# Side-chain choices in a minibinder for ribonuclease P protein

Our target is the ribonuclease P protein component from Paenibacillaceae.

Target sequence: MHRKLRLRKREDFNVVYRYGRSFANSQFVVYWRKRSQRGTFRMGVSASSKLGGAVVRNRLRRMVKEIIRLNAVKLLEDTDLILIVRKPALSLPYKEMEGSILHVLRKAGLLKGSNPNSVNGTPAYQRGNHSNNRSGKKGK

Starting binder sequence: EPVEPPDVVEDMFEALLEGAETEKQLRELMKTIKIQFRRELRKLIRSGGSKKEIKKLIRVGKNKIKKVKRMIRKVLKAQ

Backbone model:
């Protein structure tokens, strides 16, 4: 994954976890926070030791990063996001993992044109200081 | 299968706990837990959560704080 797209510092993860919103499906949790600084999205992946050994966890992180890289054009800009891999994701083949990641991102309102309250035709970030508060309200 | 909705606070706790090696990092983790736990408690109260559910959430949060405090003591002892 391109280094500009990577959330690297531990403090940046803390900021997203503290002040961001969250949504989950059976396989992933996404935390995200809108930045005031313009730019592309940045993302991090977390895979805890409960998922397996280092080889397994590194493979999962690589798969998630590749899925995000290949779908980067679909993601909202000006956003920091963290994907947490949950144990049910371990059994997913690549294509189903991609579907689950896109599903959690869509439900969180993080894909361009997928605002839960929009008609799916107007990119939410075109209006500058944009807010995506609604995607976190009913956490599921 | 979980009895409750997926516990995003638990998943976040495990994510941050991994790689927390210093007293500073553990204290930052504790701050993050407190903030997120208060948020989840407010959501539960607003959604009409029972006294039993609220007490359980409070107990879970207190237990996580105790775990982090024990880890801080271990780090301080090893200095």
């Amino acid at each position: 994954m391109h280094r500009k797209l990577r959330l690297r510092k531990r403090e940046d993860f803390n900021v997203v976890y503290r002040y961001g919103r969250s949504f989950a499906n059976s396989q992933f949790v996404v935390y995200w926070r809108k930045r005031s600084q313009r730019g592309t999205f940045r993302m991090g992946v977390s895979a805890s030791s409960k998922l397996g050994g280092a080889v397994v966890r590194n493979r999962l992180r690589r798969m998630v990063k590749e899925i995000i890289r290949l779908n980067a054009v679909k993601l909202l800009e000006d956003t920091d996001l963290i994907l947490i891999v949950r144990k049910p994701a371990l059994s997913l083949p690549y294509k189903e993992m991609e579907g689950s990641i896109l599903h959690v991102l869509r439900k969180a309102g993080l894909l361009k044109g997928s605002n839960p309250n929009s008609v799916n035709g107007t990119p939410a970030y075109q209006r500058g200081n944009h807010s995506n508060n609604r995607s976190g309200k009913k956490g599921k | 299968e979980p009895v409750e909705p997926p516990d995003v606070v638990e998943d976040m706790f495990e994510a941050l706990l991994e790689g927390a090696e210093t007293e500073k990092q553990l204290r930052e983790l504790m701050k993050t837990i407190k903030i997120q736990f208060r948020r989840e408690l407010r959501k539960l109260i607003r959604s009409g959560g029972s006294k039993k559910e609220i007490k359980k959430l409070i107990r879970v949060g207190k237990n996580k704080i105790k775990k982090v405090k024990r880890m801080i003591r271990k780090v301080l002892k090893a200095q």

Every structure and every effect on binding here is a computed best guess, and none has been measured.

## The binder around target R10 and R18

We begin with L16W and E28D. With the starting binder as our current lead, this pair sharply lowers predicted affinity. Binder L16 rests against target Y17 and makes a backbone hydrogen bond to target R10, while binder E28 forms a salt bridge with target R18. Tryptophan may be too bulky, or aspartate too short, but the variant has no reliable placement to tell us which.

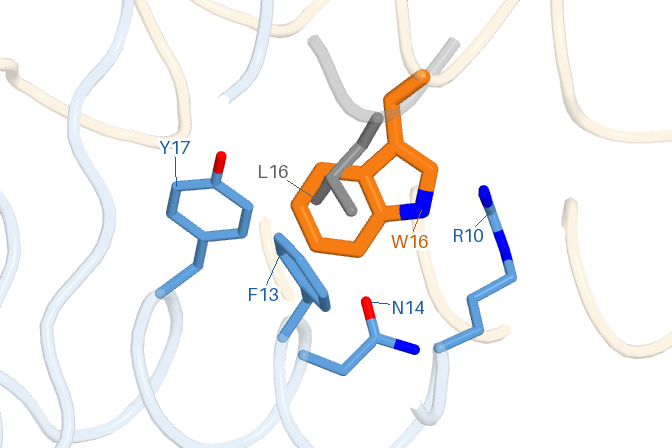
L16W laid onto the earlier pose, with the old side chain gray, the new one orange, and target R10, F13, N14 and Y17 blue. Only one of the repeated predictions is pictured each time, with dashes for its possible hydrogen bonds; only those that persist from model to model count as bonds in the text.

Next come G19D and K31F. Set against the current lead, this design comes out far behind in computed affinity. Binder G19 sits in a loop, just brushing target R10, and binder K31 lies along target R18. No convincing complex emerges afterward. The loop may need glycine's flexibility, though the phenylalanine could equally be responsible.

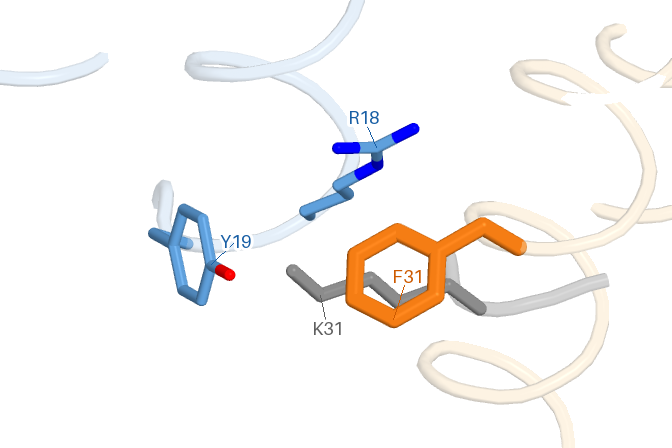
Binder mutation K31F beside target R18 and Y19.

For A20D alone, predicted binding deteriorates badly relative to the current lead. Binder A20, in the same loop, only grazes target R10. You might expect an aspartate to welcome a nearby arginine, yet the binder's position becomes uncertain. The contacts do not explain this.

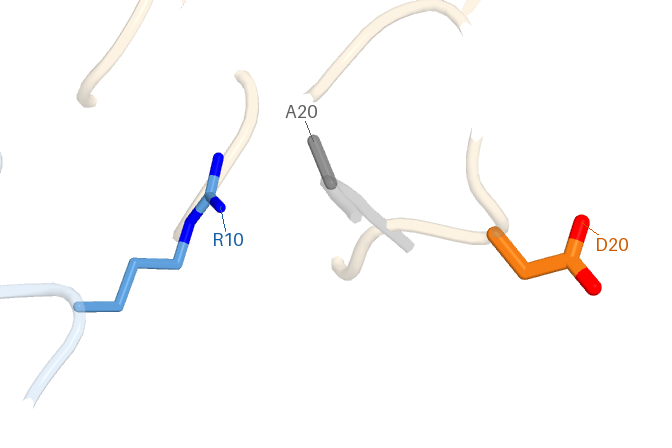
A20D overlaid on the earlier pose, near target R10.

Now take Q25R with K31R, which likely has little effect on predicted binding. On the binder's second helix, position 25 still leans on target R10 and position 31 on target R18, now arginine against arginine. Binder E28 trades its salt bridge to target R18 for a hydrogen bond to target N14. Packing between long side chains may offset their like charges. We keep the current lead.

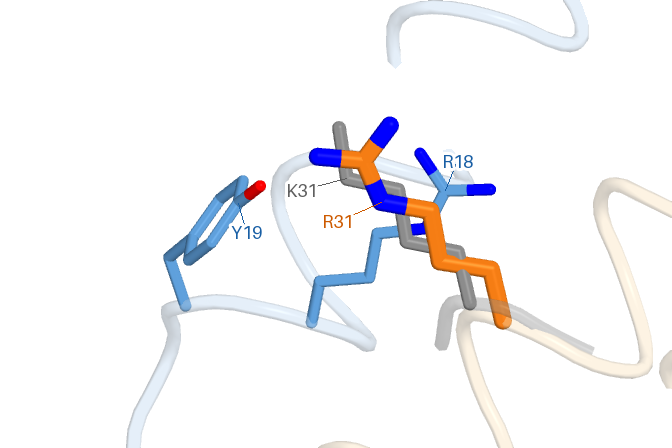
Binder mutation K31R alongside target R18 and Y19.

## The target's strands and the neighboring helix

M12E is predicted to strongly disfavor complex formation compared with the current lead. Binder M12, on the first helix, nestles against target Y17 and Y31, and with glutamate there we get no dependable pose. A plausible reason is the cost of stripping water from a carboxylate to set it against aromatic rings.

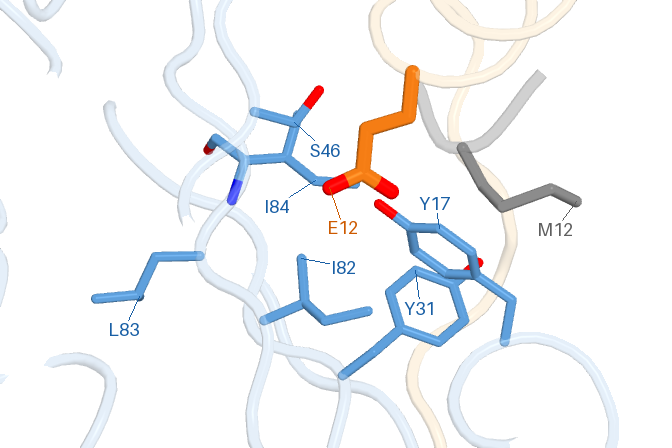
M12E superimposed on the earlier pose, among target Y17, Y31, S46 and I84.

With the current lead as our baseline, K31D lowers modelled affinity. On paper, it replaces repulsion from target R18 with attraction. But the lysine also packs along that arginine, which the short aspartate scarcely reaches, and binder E28 loses its salt bridge to the same residue. Reach seems to matter more than charge here.

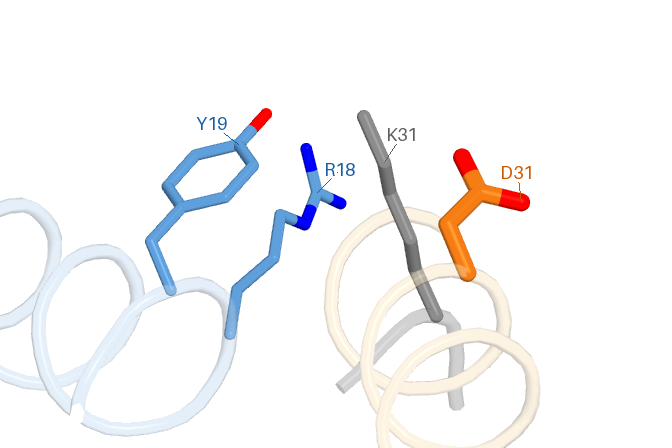
Binder mutation K31D next to target R18 and Y19.

The design carrying V8F and E28Y comes out far behind the current lead in expected affinity. Binder V8 fits against the target's strands at V29 and Y31, where phenylalanine may crowd it. Tyrosine at binder position 28 gives up the charge that pairs with target R18. Without a trustworthy structure, both remain suspects.

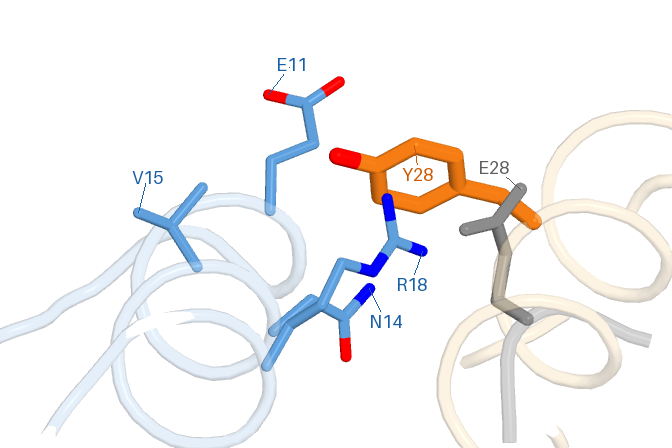
Binder mutation E28Y with target E11, N14, V15 and R18.

For V8R with M12V, predicted binding deteriorates relative to the current lead. Binder V12 keeps methionine's contacts with target Y17 and Y31 and adds target I84. Binder R8, however, finds no lasting partner, so the packing that valine supplied there on target V29 and Y31 disappears. That points toward position 8, although neither mutation is tested alone.

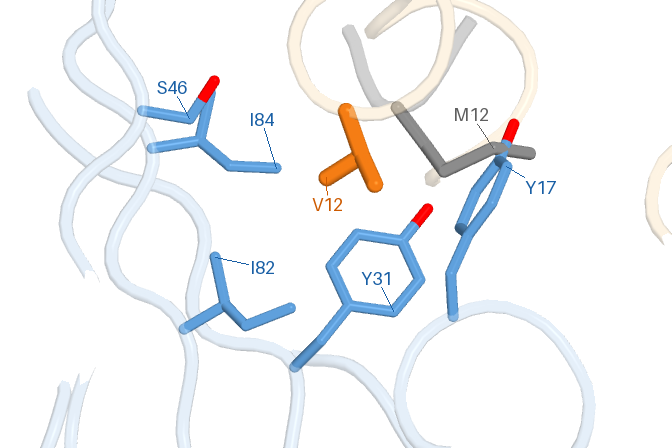
Binder mutation M12V among target Y17, Y31, S46, I82 and I84.

V9T with E18N likely diminishes binding, as modelled against the current lead. The binder adopts a different pose, and its position 9 moves from skimming target Y31 to skimming target S46 and I84. Where binder E18 hydrogen bonds to the backbone of target S49, N18 lies against target R10 instead. The glutamate may help hold the loop in place.

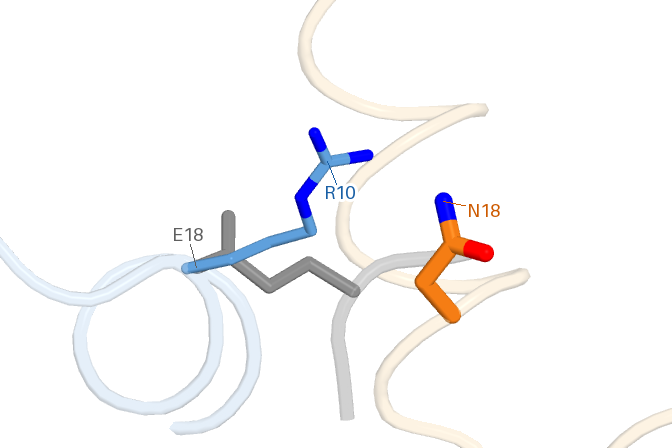
E18N near target R10, with the old binder laid onto the new pose.

## The polar rim and the binder's loop

R39E is expected to heavily disfavor complex formation relative to the current lead. Binder R39, on the second helix, hydrogen bonds to the backbone of target R18 and G20, where a target helix ends. Carbonyl oxygens at a helix end suit a positive hydrogen bond donor. Glutamate is negative and cannot donate, which may be why no clear binding mode appears.

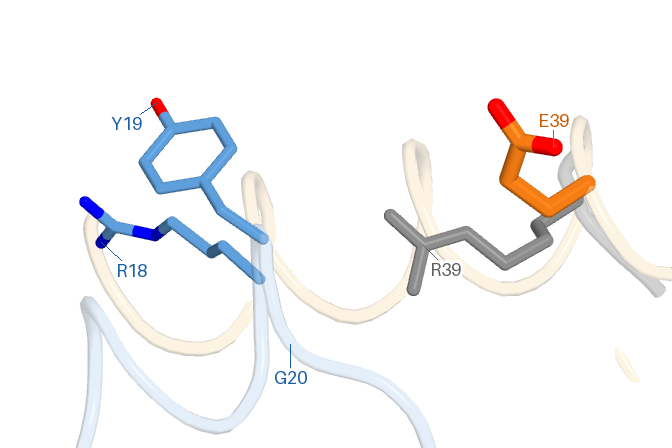
R39E placed on the earlier pose, facing target R18, Y19 and G20.

Taking the current lead as baseline again, D11L with A20L greatly lowers computed affinity. Binder D11 touches target V29 and I84 and forms a salt bridge with target R86. Leucine cannot keep that charge pairing, and the other leucine adds bulk to the binder's loop. The resulting complex is too uncertain to separate these effects.

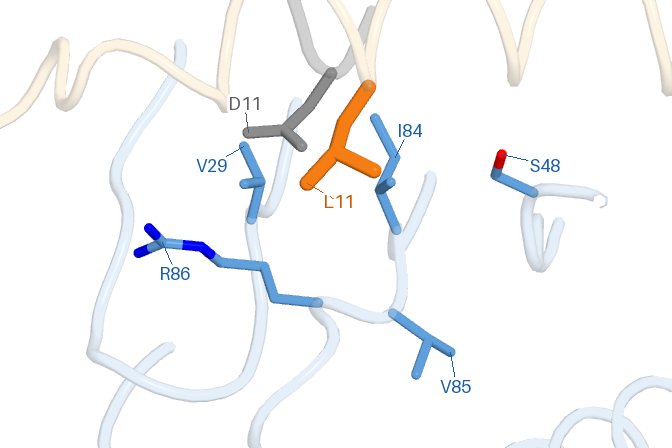
Binder mutation D11L with target V29, S48, I84 and R86.

Pair Q25Y with Q36E, and predicted affinity comes out far behind the current lead. Binder Q25 rests on target R10, while binder Q36 hydrogen bonds to the backbone of target Y17 and R18. Glutamate has glutamine's shape without its amide donor, so those bonds are probably at risk. We have no credible pose, though, and the tyrosine may contribute.

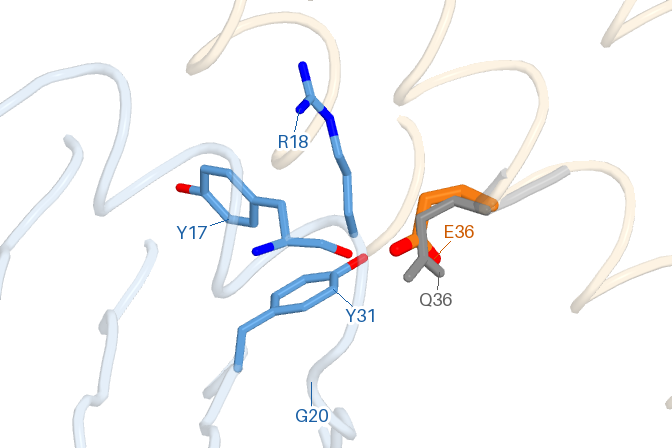
Q36E overlaid on the earlier pose, beside target Y17, R18, G20 and Y31.

For E14W with R39Q, modelled binding deteriorates steeply from the current lead, and the binder cannot be placed with confidence. Both mutations remove a charge. Binder E14 forms a salt bridge with target K50, which tryptophan cannot do, and glutamine at binder position 39 may fall short of the target backbone that arginine reaches.

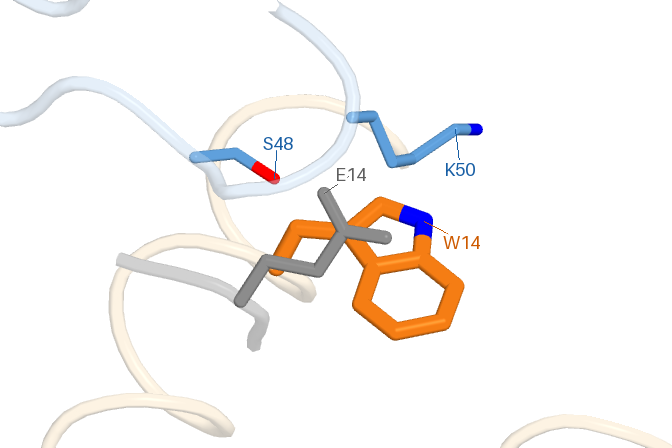
Binder mutation E14W near target S48 and K50.

According to the prediction, E28Q with I35W likely diminishes binding compared with the current lead. Both binder positions address target R18, with E28 pairing with its charge and I35 packing against it. A neutral amide and a bulky ring could each disturb that arrangement, but the new contacts remain unresolved.

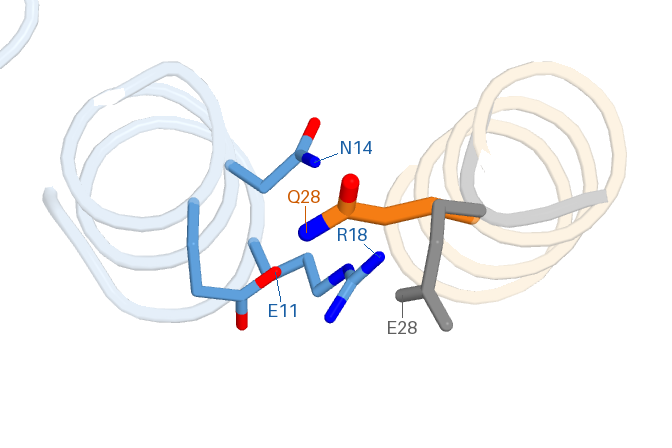
E28Q superimposed on the earlier pose, with target E11, N14 and R18.

A15G with A20G is predicted to disfavor complex formation by a wide margin. In the current lead, binder A15 lightly contacts target Y17 and S46, and binder A20 is just within reach of target R10. Such faint contacts hardly explain why the variant has no settled pose. Perhaps the glycines loosen the first helix and its loop.

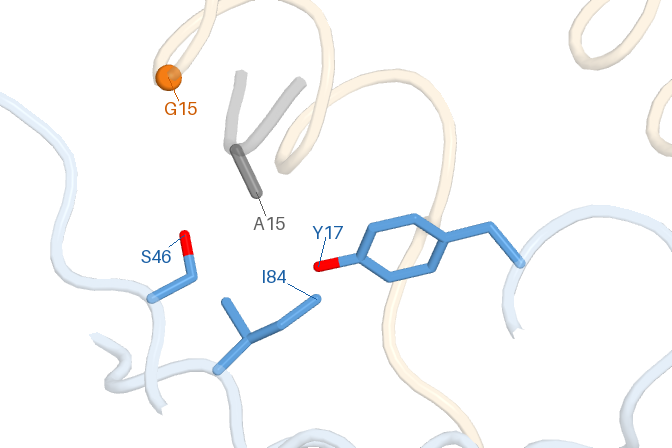
A15G laid onto the earlier pose, near target Y17, S46 and I84.

## The first helix against target Y17, V29 and Y31

Our baseline is still the starting binder, and against it M12R with L29A greatly raises predicted affinity. Where methionine lies on target Y17 and Y31, binder R12 lies on target V29 and Y31 and hydrogen bonds to the latter. Arginine offers both a long nonpolar stem and a donor at its tip. Binder A29 just grazes target R10, where leucine has no consistent target contact.

The pose also shifts. Binder E4, V8 and A15 gain contacts with target S22, A24 and I84, respectively, while binder D11 loses its packing and binder E14 its salt bridge. Either mutation could drive this, and we carry both forward in the current lead.

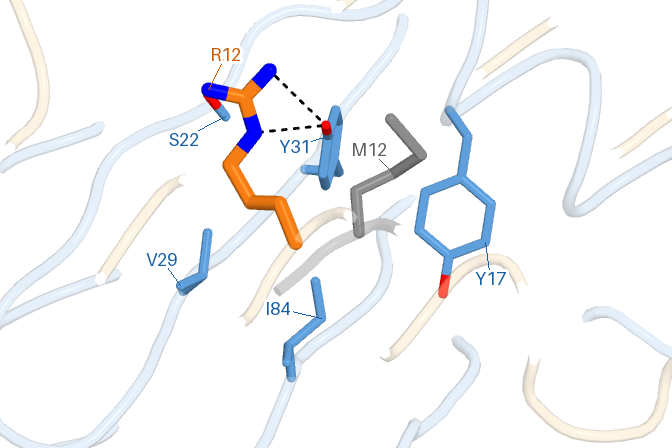
Binder mutation M12R among target Y17, S22, V29, Y31 and I84.

Set against that new lead, L16I comes out ahead in computed affinity. Like leucine, binder I16 packs against target Y17 and makes the backbone hydrogen bond to target R10. The differences lie elsewhere: binder E28 makes a salt bridge with target R18, binder Q36 gains a hydrogen bond to target Y31, and binder E14 leaves target S48. Isoleucine's branching may let the helices seat more comfortably. This design becomes the current lead.

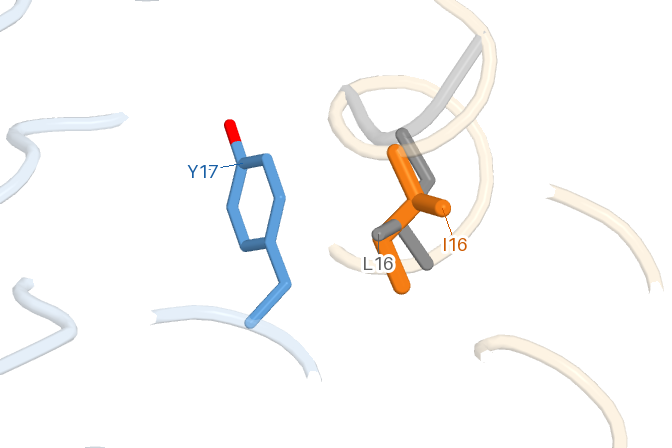
Binder mutation L16I against target Y17.

For E4N with R12I, predicted binding improves relative to the current lead. Binder N4 keeps the hydrogen bond to target S22. Binder I12 stays on target V29 and Y31 without arginine's hydrogen bond, suggesting that bond is dispensable. Binder P2 now meets target F23, while binder A15 leaves target Y17 and binder Q36 loses its bond to the backbone of target R18. We cannot credit either mutation alone, and we keep both.

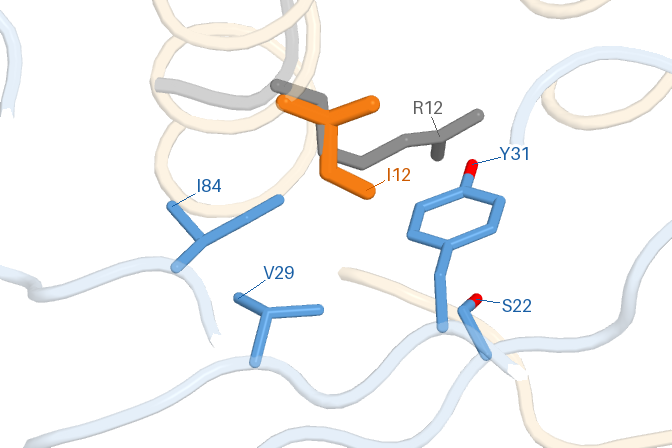
Binder mutation R12I with target S22, V29, Y31 and I84.

## The interface as a whole

The best design overall carries E4N, M12I, L16I and L29A, and is predicted to bind far better than the start.

Final binder sequence: EPVNPPDVVEDIFEAILEGAETEKQLREAMKTIKIQFRRELRKLIRSGGSKKEIKKLIRVGKNKIKKVKRMIRKVLKAQ

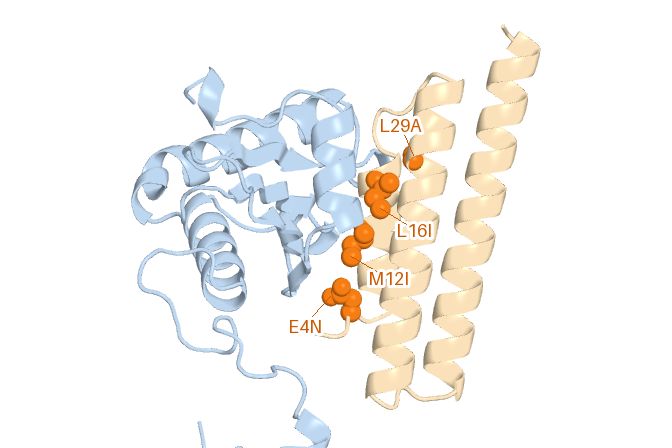
The whole final complex, with the target pale blue, the binder pale orange, and side chains that differ from the start as orange spheres.

So what does this target want? Along the binder's first helix, the predictions favor compact nonpolar side chains: V8 on target A24, I12 on target V29 and Y31, A15 on target I84, and I16 on target Y17. Beside them, the favored design places acids opposite basic residues, with binder D7 and D11 meeting target R86, D11 also meeting target K50, and binder E18 meeting target R61. Binder P2 and N4 extend the interface to target F23 and S22.

On the second helix, the predictions favor surrounding target R18 with binder E28, T32, I35 and a long side chain at position 31. They also favor hydrogen bond donors, binder Q36 and R39, facing the target's backbone.

They argue most directly against acids at binder positions 12, 20, 31 and 39. With less certainty, because those mutations come in pairs, they also discourage adding large aromatics at the interface or glycines in the first helix and loop. Basic as this target is, the predictions favor negative charge only where it can reach a partner without sacrificing packing or a hydrogen bond.